# A nanobody against a Blautia single-stranded DNA-binding protein

The starting design was a 113-residue nanobody that rested against a single-stranded DNA-binding protein from Blautia, using all three CDR loops and part of its framework.

Target sequence: MAKKYVYSCIDRANITGTVDAVEENTPFITDKFVNLIVYTSRKEPSTAKDRINVVVNKKLLGNITEGSCVKIAGAIQTKTVNGHLYIYIFAYDITEVEAGTAMDTDQLKFEGYLCKKPVLRKTPFSNRTVCDCVLAINDRGMSYYVPCICWSKNAKKMAQSAVGDKFYVSGRLQSREYVKNEKTYVINEVSVYHIDEFSFDSEDD

Starting nanobody: DVQLQASGGGSVQAGGSLRLSCVASQNISPFFVLGWYRQVPGSQRERVALILGDNTHYAGSVEGRFTISRDNAKNSIYLQMNNLKPEDSAVYYCRADNSRSYWGQGTQVTVSS

Folding the sequences together gives this model.
Amino acid sequence: MAKKYVYSCIDRANITGTVDAVEENTPFITDKFVNLIVYTSRKEPSTAKDRINVVVNKKLLGNITEGSCVKIAGAIQTKTVNGHLYIYIFAYDITEVEAGTAMDTDQLKFEGYLCKKPVLRKTPFSNRTVCDCVLAINDRGMSYYVPCICWSKNAKKMAQSAVGDKFYVSGRLQSREYVKNEKTYVINEVSVYHIDEFSFDSEDD
Amino acid sequence: DVQLQASGGGSVQAGGSLRLSCVASQNISPFFVLGWYRQVPGSQRERVALILGDNTHYAGSVEGRFTISRDNAKNSIYLQMNNLKPEDSAVYYCRADNSRSYWGQGTQVTVSS
Repeated sequence: MAKKYVYSCIDRANITGTVDAVEENTPFITDKFVNLIVYTSRKEPSTAKDRINVVVNKKLLGNITEGSCVKIAGAIQTKTVNGHLYIYIFAYDITEVEAGTAMDTDQLKFEGYLCKKPVLRKTPFSNRTVCDCVLAINDRGMSYYVPCICWSKNAKKMAQSAVGDKFYVSGRLQSREYVKNEKTYVINEVSVYHIDEFSFDSEDD
Repeated sequence: DVQLQASGGGSVQAGGSLRLSCVASQNISPFFVLGWYRQVPGSQRERVALILGDNTHYAGSVEGRFTISRDNAKNSIYLQMNNLKPEDSAVYYCRADNSRSYWGQGTQVTVSS
């Protein structure tokens, strides 16, 4: 009997941080799940925190609640609902850790395809060279469209890349706030640390 | 693993049309990237037209003249090439990619002025 082969790619997230809220009935989850709002501190000297959605099966929660320090292993996923892109970590595993015993972490590693023409620009305040792009993670027939921002040399490399090019990416899931029509929105994107471009040659490992 | 067979190339006068076909040895629905590239001797292989999930993308030099399509029931990818120009002359390769890239053997397109 011929079996359908399942194609998968690298999509790994490791997050350690503090639960700020437990949300039910958000637009991107079903009744089996909750969304945790997790804050994770960036590495010194930054004092910034990133606000991350973590989708967790209710069966995995145990005693985790607001204020819990947690360690999460999962994958980055995205979902568009009513024209709004939601970005979250789908948790495979979540464990409570004792407060103050571990450094916060925010580590993503994934494979993705450049799916739109990248946009090279300067940041409006600090005038840094950045490149906006969208990488599609295709895993077992599901596609996740991940907004990314590349900096400096990575920005220039991404800006020279073509739609359909494949990358291995490491980075962090960051958040920023903006105000539109007097409402505050939180958006997430991947801040890229490293990219490796795959070759078109069929002889690559 | 997956094998791709490209066909439909040939010689045509400028302004003419050709339709390329690429048949896969298995179901193409799992592939995120399906498309056509071309290569002229001494140059790098260049993107022509891609299907990326539910979206399409064309090189600027062919937009409006070429149309990519797929037929999952026939495990096939097509490139309709209209208003052909001499600079479209190349070997055309089809691609299917999900976790590993698969390429067709190529089909020659020659456009005379």

All structures and changes in binding were predicted by a computational model, and none was measured. Numbering runs sequentially along each chain, without an antibody scheme.

The binder's Phe32, Val33, Asp97 and Asn98 gathered around target Tyr113. In CDR2, Leu52 and His57 lay against target Val163, while the binder's Tyr37, Arg95 and Trp103 met target Phe200. Each round made replacements in the best design so far, called the reference, and was judged against it.

## CDR2 and the base of CDR3

Round 1 changed leucine 52 to phenylalanine, aspartate 97 to glutamate and serine 99 to asparagine. The old residues had contacted target Val163, Tyr113 and Lys166, respectively. The variant ranked worse. Its pose was too uncertain to interpret, and no single replacement could be blamed.

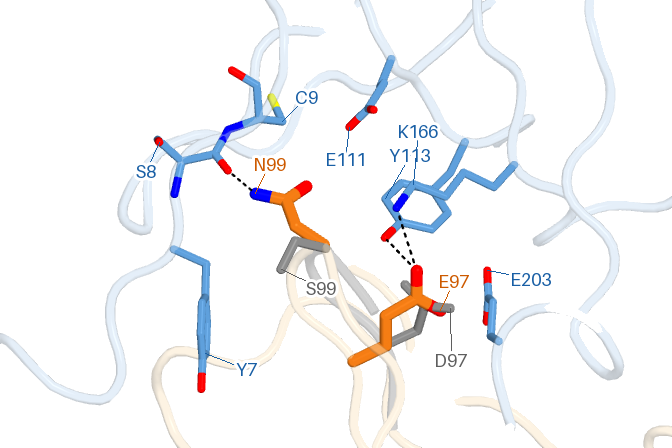
Serine 99 to asparagine and aspartate 97 to glutamate near target Tyr7, Tyr113 and Lys166, with old side chains gray, new ones orange and target residues blue. In every panel, a dashed line is a polar contact in that particular model; only those that persist from model to model count as bonds in the text.

Round 2 combined phenylalanine 31 to tyrosine, leucine 52 to proline and arginine 95 to asparagine. Phe31 had grazed target Tyr7, Leu52 had touched target Val163, and Arg95 had hydrogen-bonded to the backbone of target Gly164 while leaning on Phe200. Predicted affinity was far lower, and no reliable pose emerged. Proline may have distorted CDR2, although the loss of arginine could also have mattered.

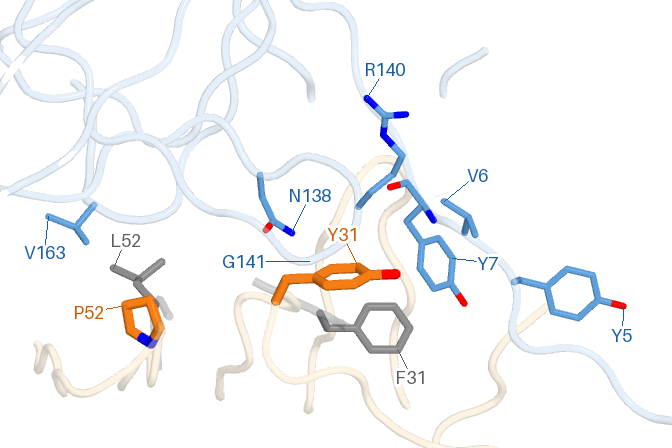
Phenylalanine 31 to tyrosine and leucine 52 to proline, overlaid on the reference pose near target Tyr7, Asn138 and Val163.

Round 3 changed leucine 52 to isoleucine, histidine 57 to isoleucine and arginine 95 to valine. The first two positions had faced target Val163, and the third target Gly164 and Phe200. The calculation disfavored this set. Without a dependable placement, the effects of the three branched side chains remained unclear.

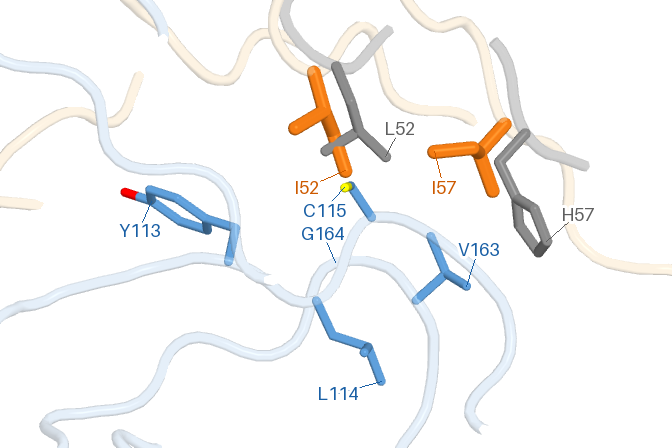
Leucine 52 to isoleucine and histidine 57 to isoleucine beside target Cys115, Val163 and Gly164.

Round 4 changed leucine 50 to glutamate, at a position that had only brushed target Val163 and Gly164. The design ranked far worse and could not be placed with confidence. A carboxylate beside a valine and a stretch of backbone would probably shed water without finding a compensating partner, so even a light contact may restrict the chemistry allowed.

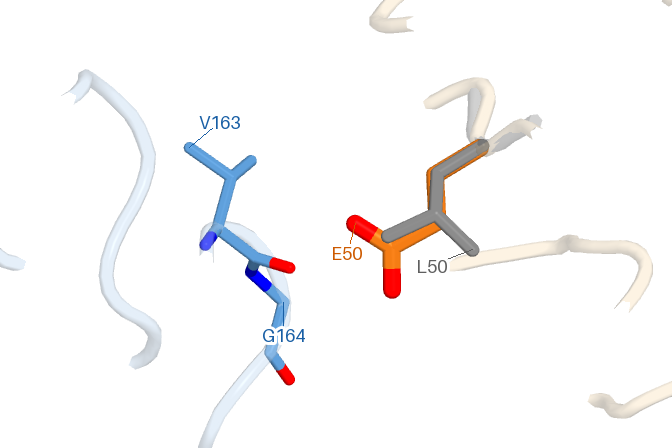
Leucine 50 to glutamate, overlaid on the reference pose beside target Val163 and Gly164.

In round 5, arginine 95 to serine shortened the side chain that had reached target Gly164 and Phe200. Predicted affinity was lower, leaving the starting design as the reference. The pose was unresolved, but serine was presumably too short to supply either arginine's hydrogen bond or its broad contact with the ring.

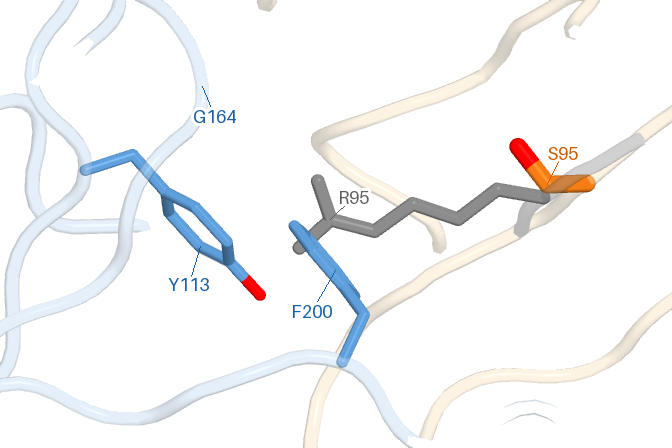
Arginine 95 to serine with target Tyr113, Gly164 and Phe200.

## The loops around target Tyr113

Round 6 made the replacement serine 99 to asparagine alone. Ser99 had used its backbone to hydrogen-bond to target Lys166. This variant ranked better and became the reference. Asn99 lay against target Tyr7, bonded through its side chain to the backbone of target Asn138, and through its own backbone to target Tyr113. Binder Asn98 gave up its backbone bond to that tyrosine, and Leu52 gained contact with target Cys115. The longer amide probably helped by reaching backbone that serine could not. Round 1 had therefore included a replacement that was useful by itself.

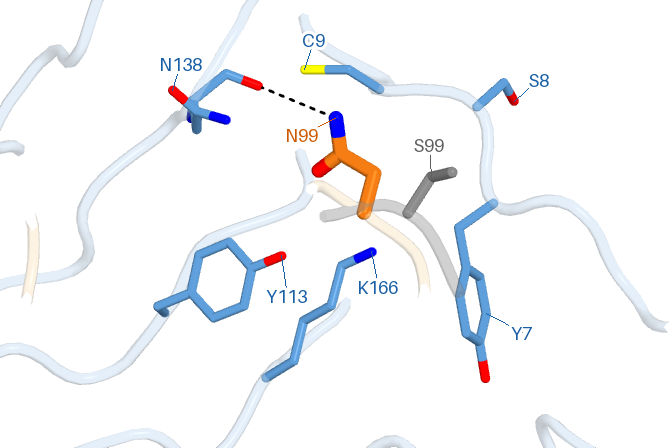
Serine 99 to asparagine among target Tyr7, Tyr113, Asn138 and Lys166.

Round 7 took asparagine 99 to arginine, replacing the residue that touched target Tyr7, Tyr113 and Asn138. It was disfavored by the calculation. No trustworthy pose was available, but a long, charged side chain plausibly fitted poorly where a compact amide had bonded to the target's backbone.

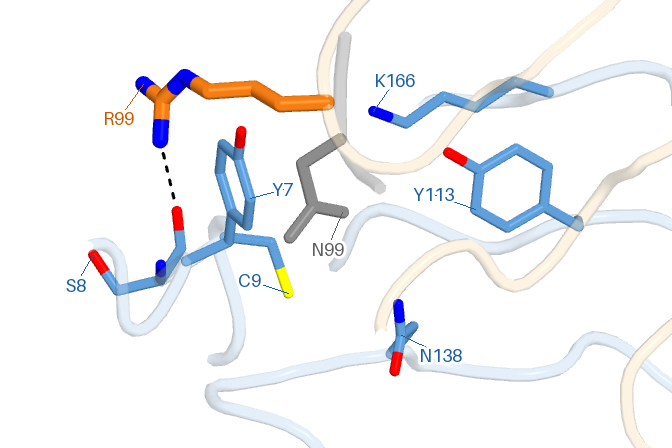
Asparagine 99 to arginine near target Tyr7, Tyr113 and Asn138.

Round 8 changed aspartate 97 to threonine. Asp97 had rested against target Tyr113 and hydrogen-bonded to it. The result ranked worse. Thr97 touched target Phe200 instead, and the nanobody shifted. New interactions included a salt bridge from binder Arg47 to target Asp165, but Arg95 and Asn98 lost their bonds to target Gly164 and Asn138, and binder Tyr37 left target Phe200. The bond from position 97 to the tyrosine may have helped to orient the binder.

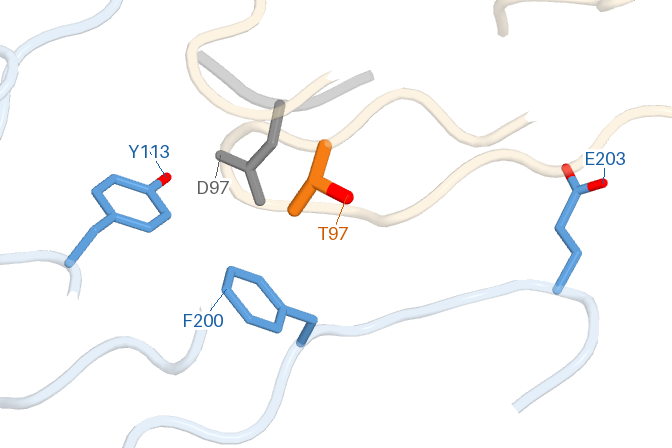
Aspartate 97 to threonine with target Tyr113, Phe200 and Glu203.

Round 9 changed valine 33 to isoleucine in CDR1, where the valine had lain against target Tyr113. Predicted affinity was higher, and Ile33 joined Asn99 in the reference. Isoleucine kept the tyrosine contact and also reached target Gly164, while Asn99 gained a bond to the backbone of target Tyr7. The extra carbon likely filled a small gap while preserving valine's branched shape.

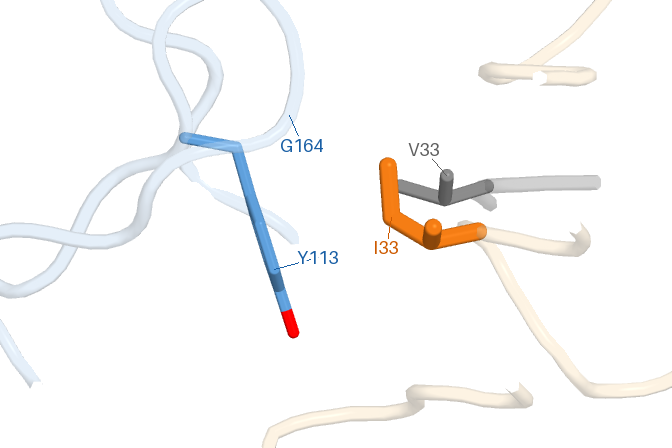
Valine 33 to isoleucine beside target Tyr113 and Gly164.

In round 10, aspartate 97 to glutamate lengthened the acid that bonded to target Tyr113. The calculation disfavored it. Glu97 kept that interaction, and binder Arg47 gained a salt bridge to target Asp165. However, Arg95 and Asn98 lost their bonds to the target backbone at Gly164 and Tyr5, and Leu52 moved from target Cys115 to Val163. In this setting, the added length apparently displaced neighboring contacts.

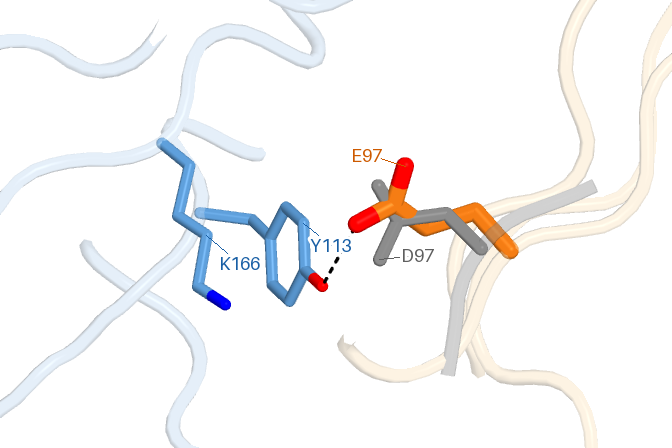
Aspartate 97 to glutamate near target Tyr113 and Lys166.

## The wider face from target Cys115 to Tyr7

Round 11 changed leucine 52 to phenylalanine, at a position that by then touched target Cys115. The variant ranked worse. Phe52 contacted both target Cys115 and Val163, and binder Arg45 formed a salt bridge with target Asp201. These added contacts did not explain the result.

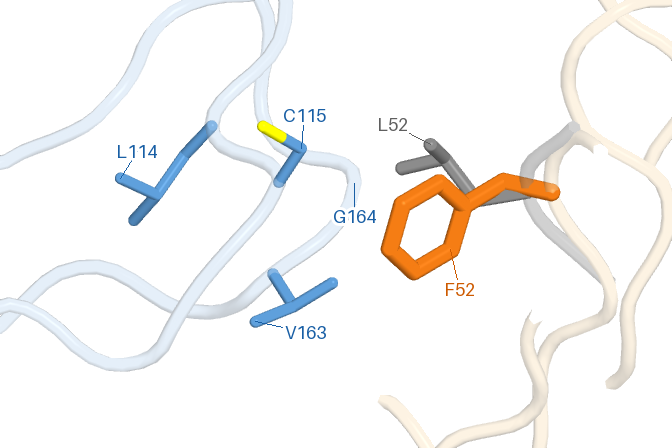
Leucine 52 to phenylalanine beside target Cys115, Val163 and Gly164.

Round 12 combined arginine 95 to glutamate, aspartate 97 to serine and tyrosine 102 to arginine. The old residues had hydrogen-bonded to the target's Gly164 backbone, Tyr113 and Tyr7, respectively. Predicted affinity was much lower, with no convincing pose. Glutamate cannot donate a hydrogen bond to a backbone carbonyl as arginine can, which was one possible cause, but any of the replacements could have contributed.

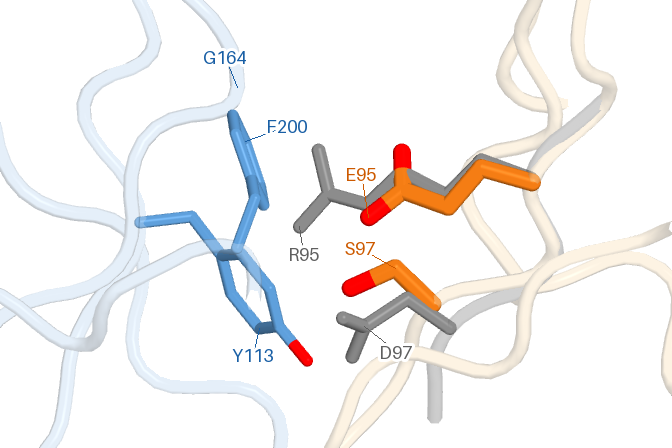
Aspartate 97 to serine and arginine 95 to glutamate, overlaid on the reference pose near target Tyr113, Gly164 and Phe200.

Round 13 changed asparagine 99 to alanine. The amide had bonded to the target backbone at Tyr7 and Asn138, and the residue's own backbone to target Tyr113 and Lys166. This design ranked far worse. Ala99 touched target Tyr7 but kept only the bond to Lys166, while binder Gln26 and Asn98 lost their bonds to target Tyr5. Together with the serine and arginine results, this suggested that position 99 needed hydrogen-bonding groups at a particular reach.

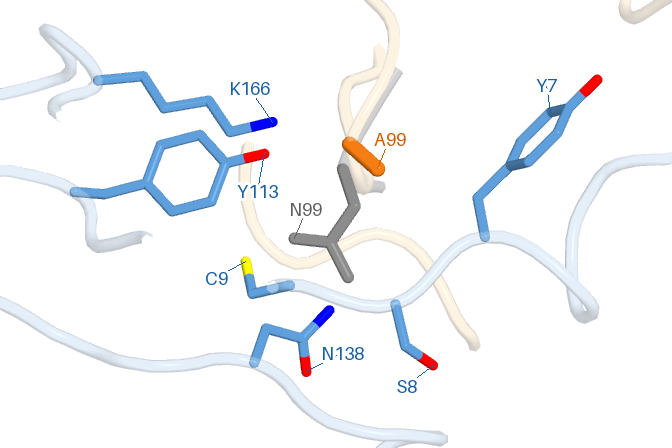
Asparagine 99 to alanine among target Tyr7, Tyr113, Asn138 and Lys166.

Round 14 changed phenylalanine 32 to histidine. The phenyl ring had nestled against target Tyr113, Ala136 and Asn138. The calculation strongly disfavored the replacement and left its placement uncertain. A smaller, more polar ring probably covered this patch less well and cost more to remove from water.

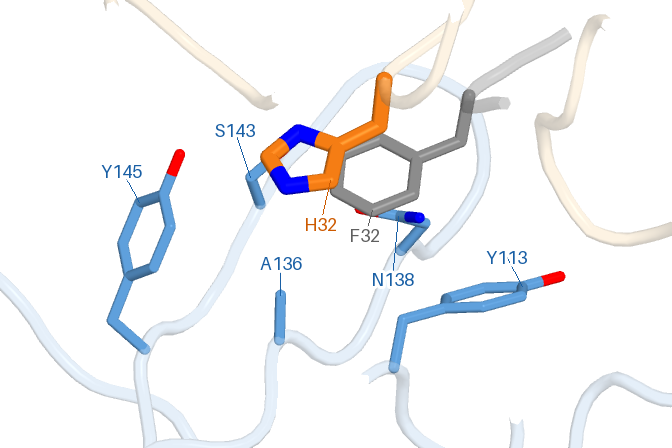
Phenylalanine 32 to histidine near target Tyr113, Ala136, Asn138 and Tyr145.

Round 15 combined leucine 34 to valine, leucine 52 to phenylalanine and aspartate 97 to glutamate. Leu34 had made no consistent target contact, Leu52 had touched target Cys115, and Asp97 had bonded to target Tyr113. The combination ranked better and became the reference. Phe52 spread across target Tyr113, Cys115, Ala136 and Gly164, while binder Phe32 withdrew from that alanine. Glu97 kept the tyrosine bond, and Val34 still had no regular contact with the target.

Phe52 and Glu97 had each ranked worse alone. Val34 may have altered the nanobody's internal packing so that they fitted, but it was never tested separately, and the credit belonged to the combination.

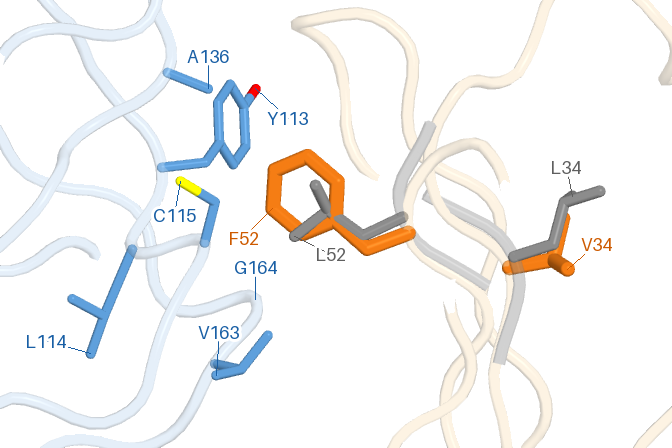
Leucine 52 to phenylalanine and leucine 34 to valine, with target Tyr113, Cys115, Ala136 and Gly164.

## The interface as a whole

The best design came from round 15 and carried Ile33, Val34, Phe52, Glu97 and Asn99. It ranked far better than the start, although its interface was predicted with only moderate confidence.

Final nanobody: DVQLQASGGGSVQAGGSLRLSCVASQNISPFFIVGWYRQVPGSQRERVALIFGDNTHYAGSVEGRFTISRDNAKNSIYLQMNNLKPEDSAVYYCRAENNRSYWGQGTQVTVSS

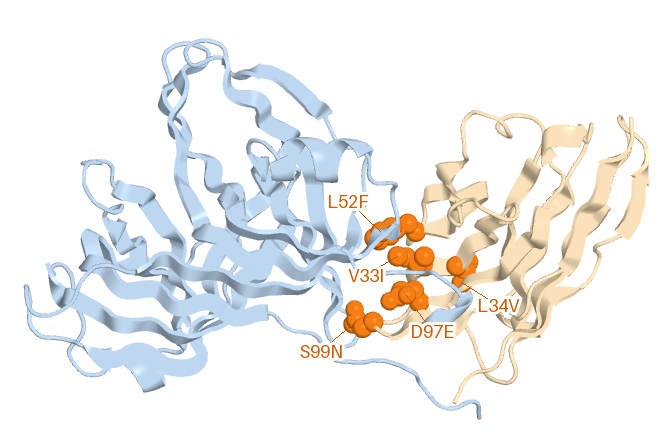
The final complex, with the target pale blue, the binder pale orange and side chains that differ from the start as orange spheres.

The predictions favored a binder that surrounded target Tyr113 with hydrophobic side chains, phenylalanine at 32 and isoleucine at 33, and offered it an acidic hydrogen-bond partner at 97. They also favored bonds to the target's backbone: a compact amide at 99 for target Tyr7 and Asn138, and a long arginine at 95 for target Gly164. That arginine also joined binder Trp103 against target Phe200.

Positions 50 and 52 fared best with nonpolar side chains, near target Val163 and Cys115. Phenylalanine at 52 and glutamate at 97 were favored only together, alongside Ile33 and Val34. The calculation argued against a negative charge at 50, histidine at 32, a short side chain at 95, threonine at 97, and alanine or arginine at 99. It also disfavored variants that gained a peripheral salt bridge while giving up hydrogen bonds to the target's backbone.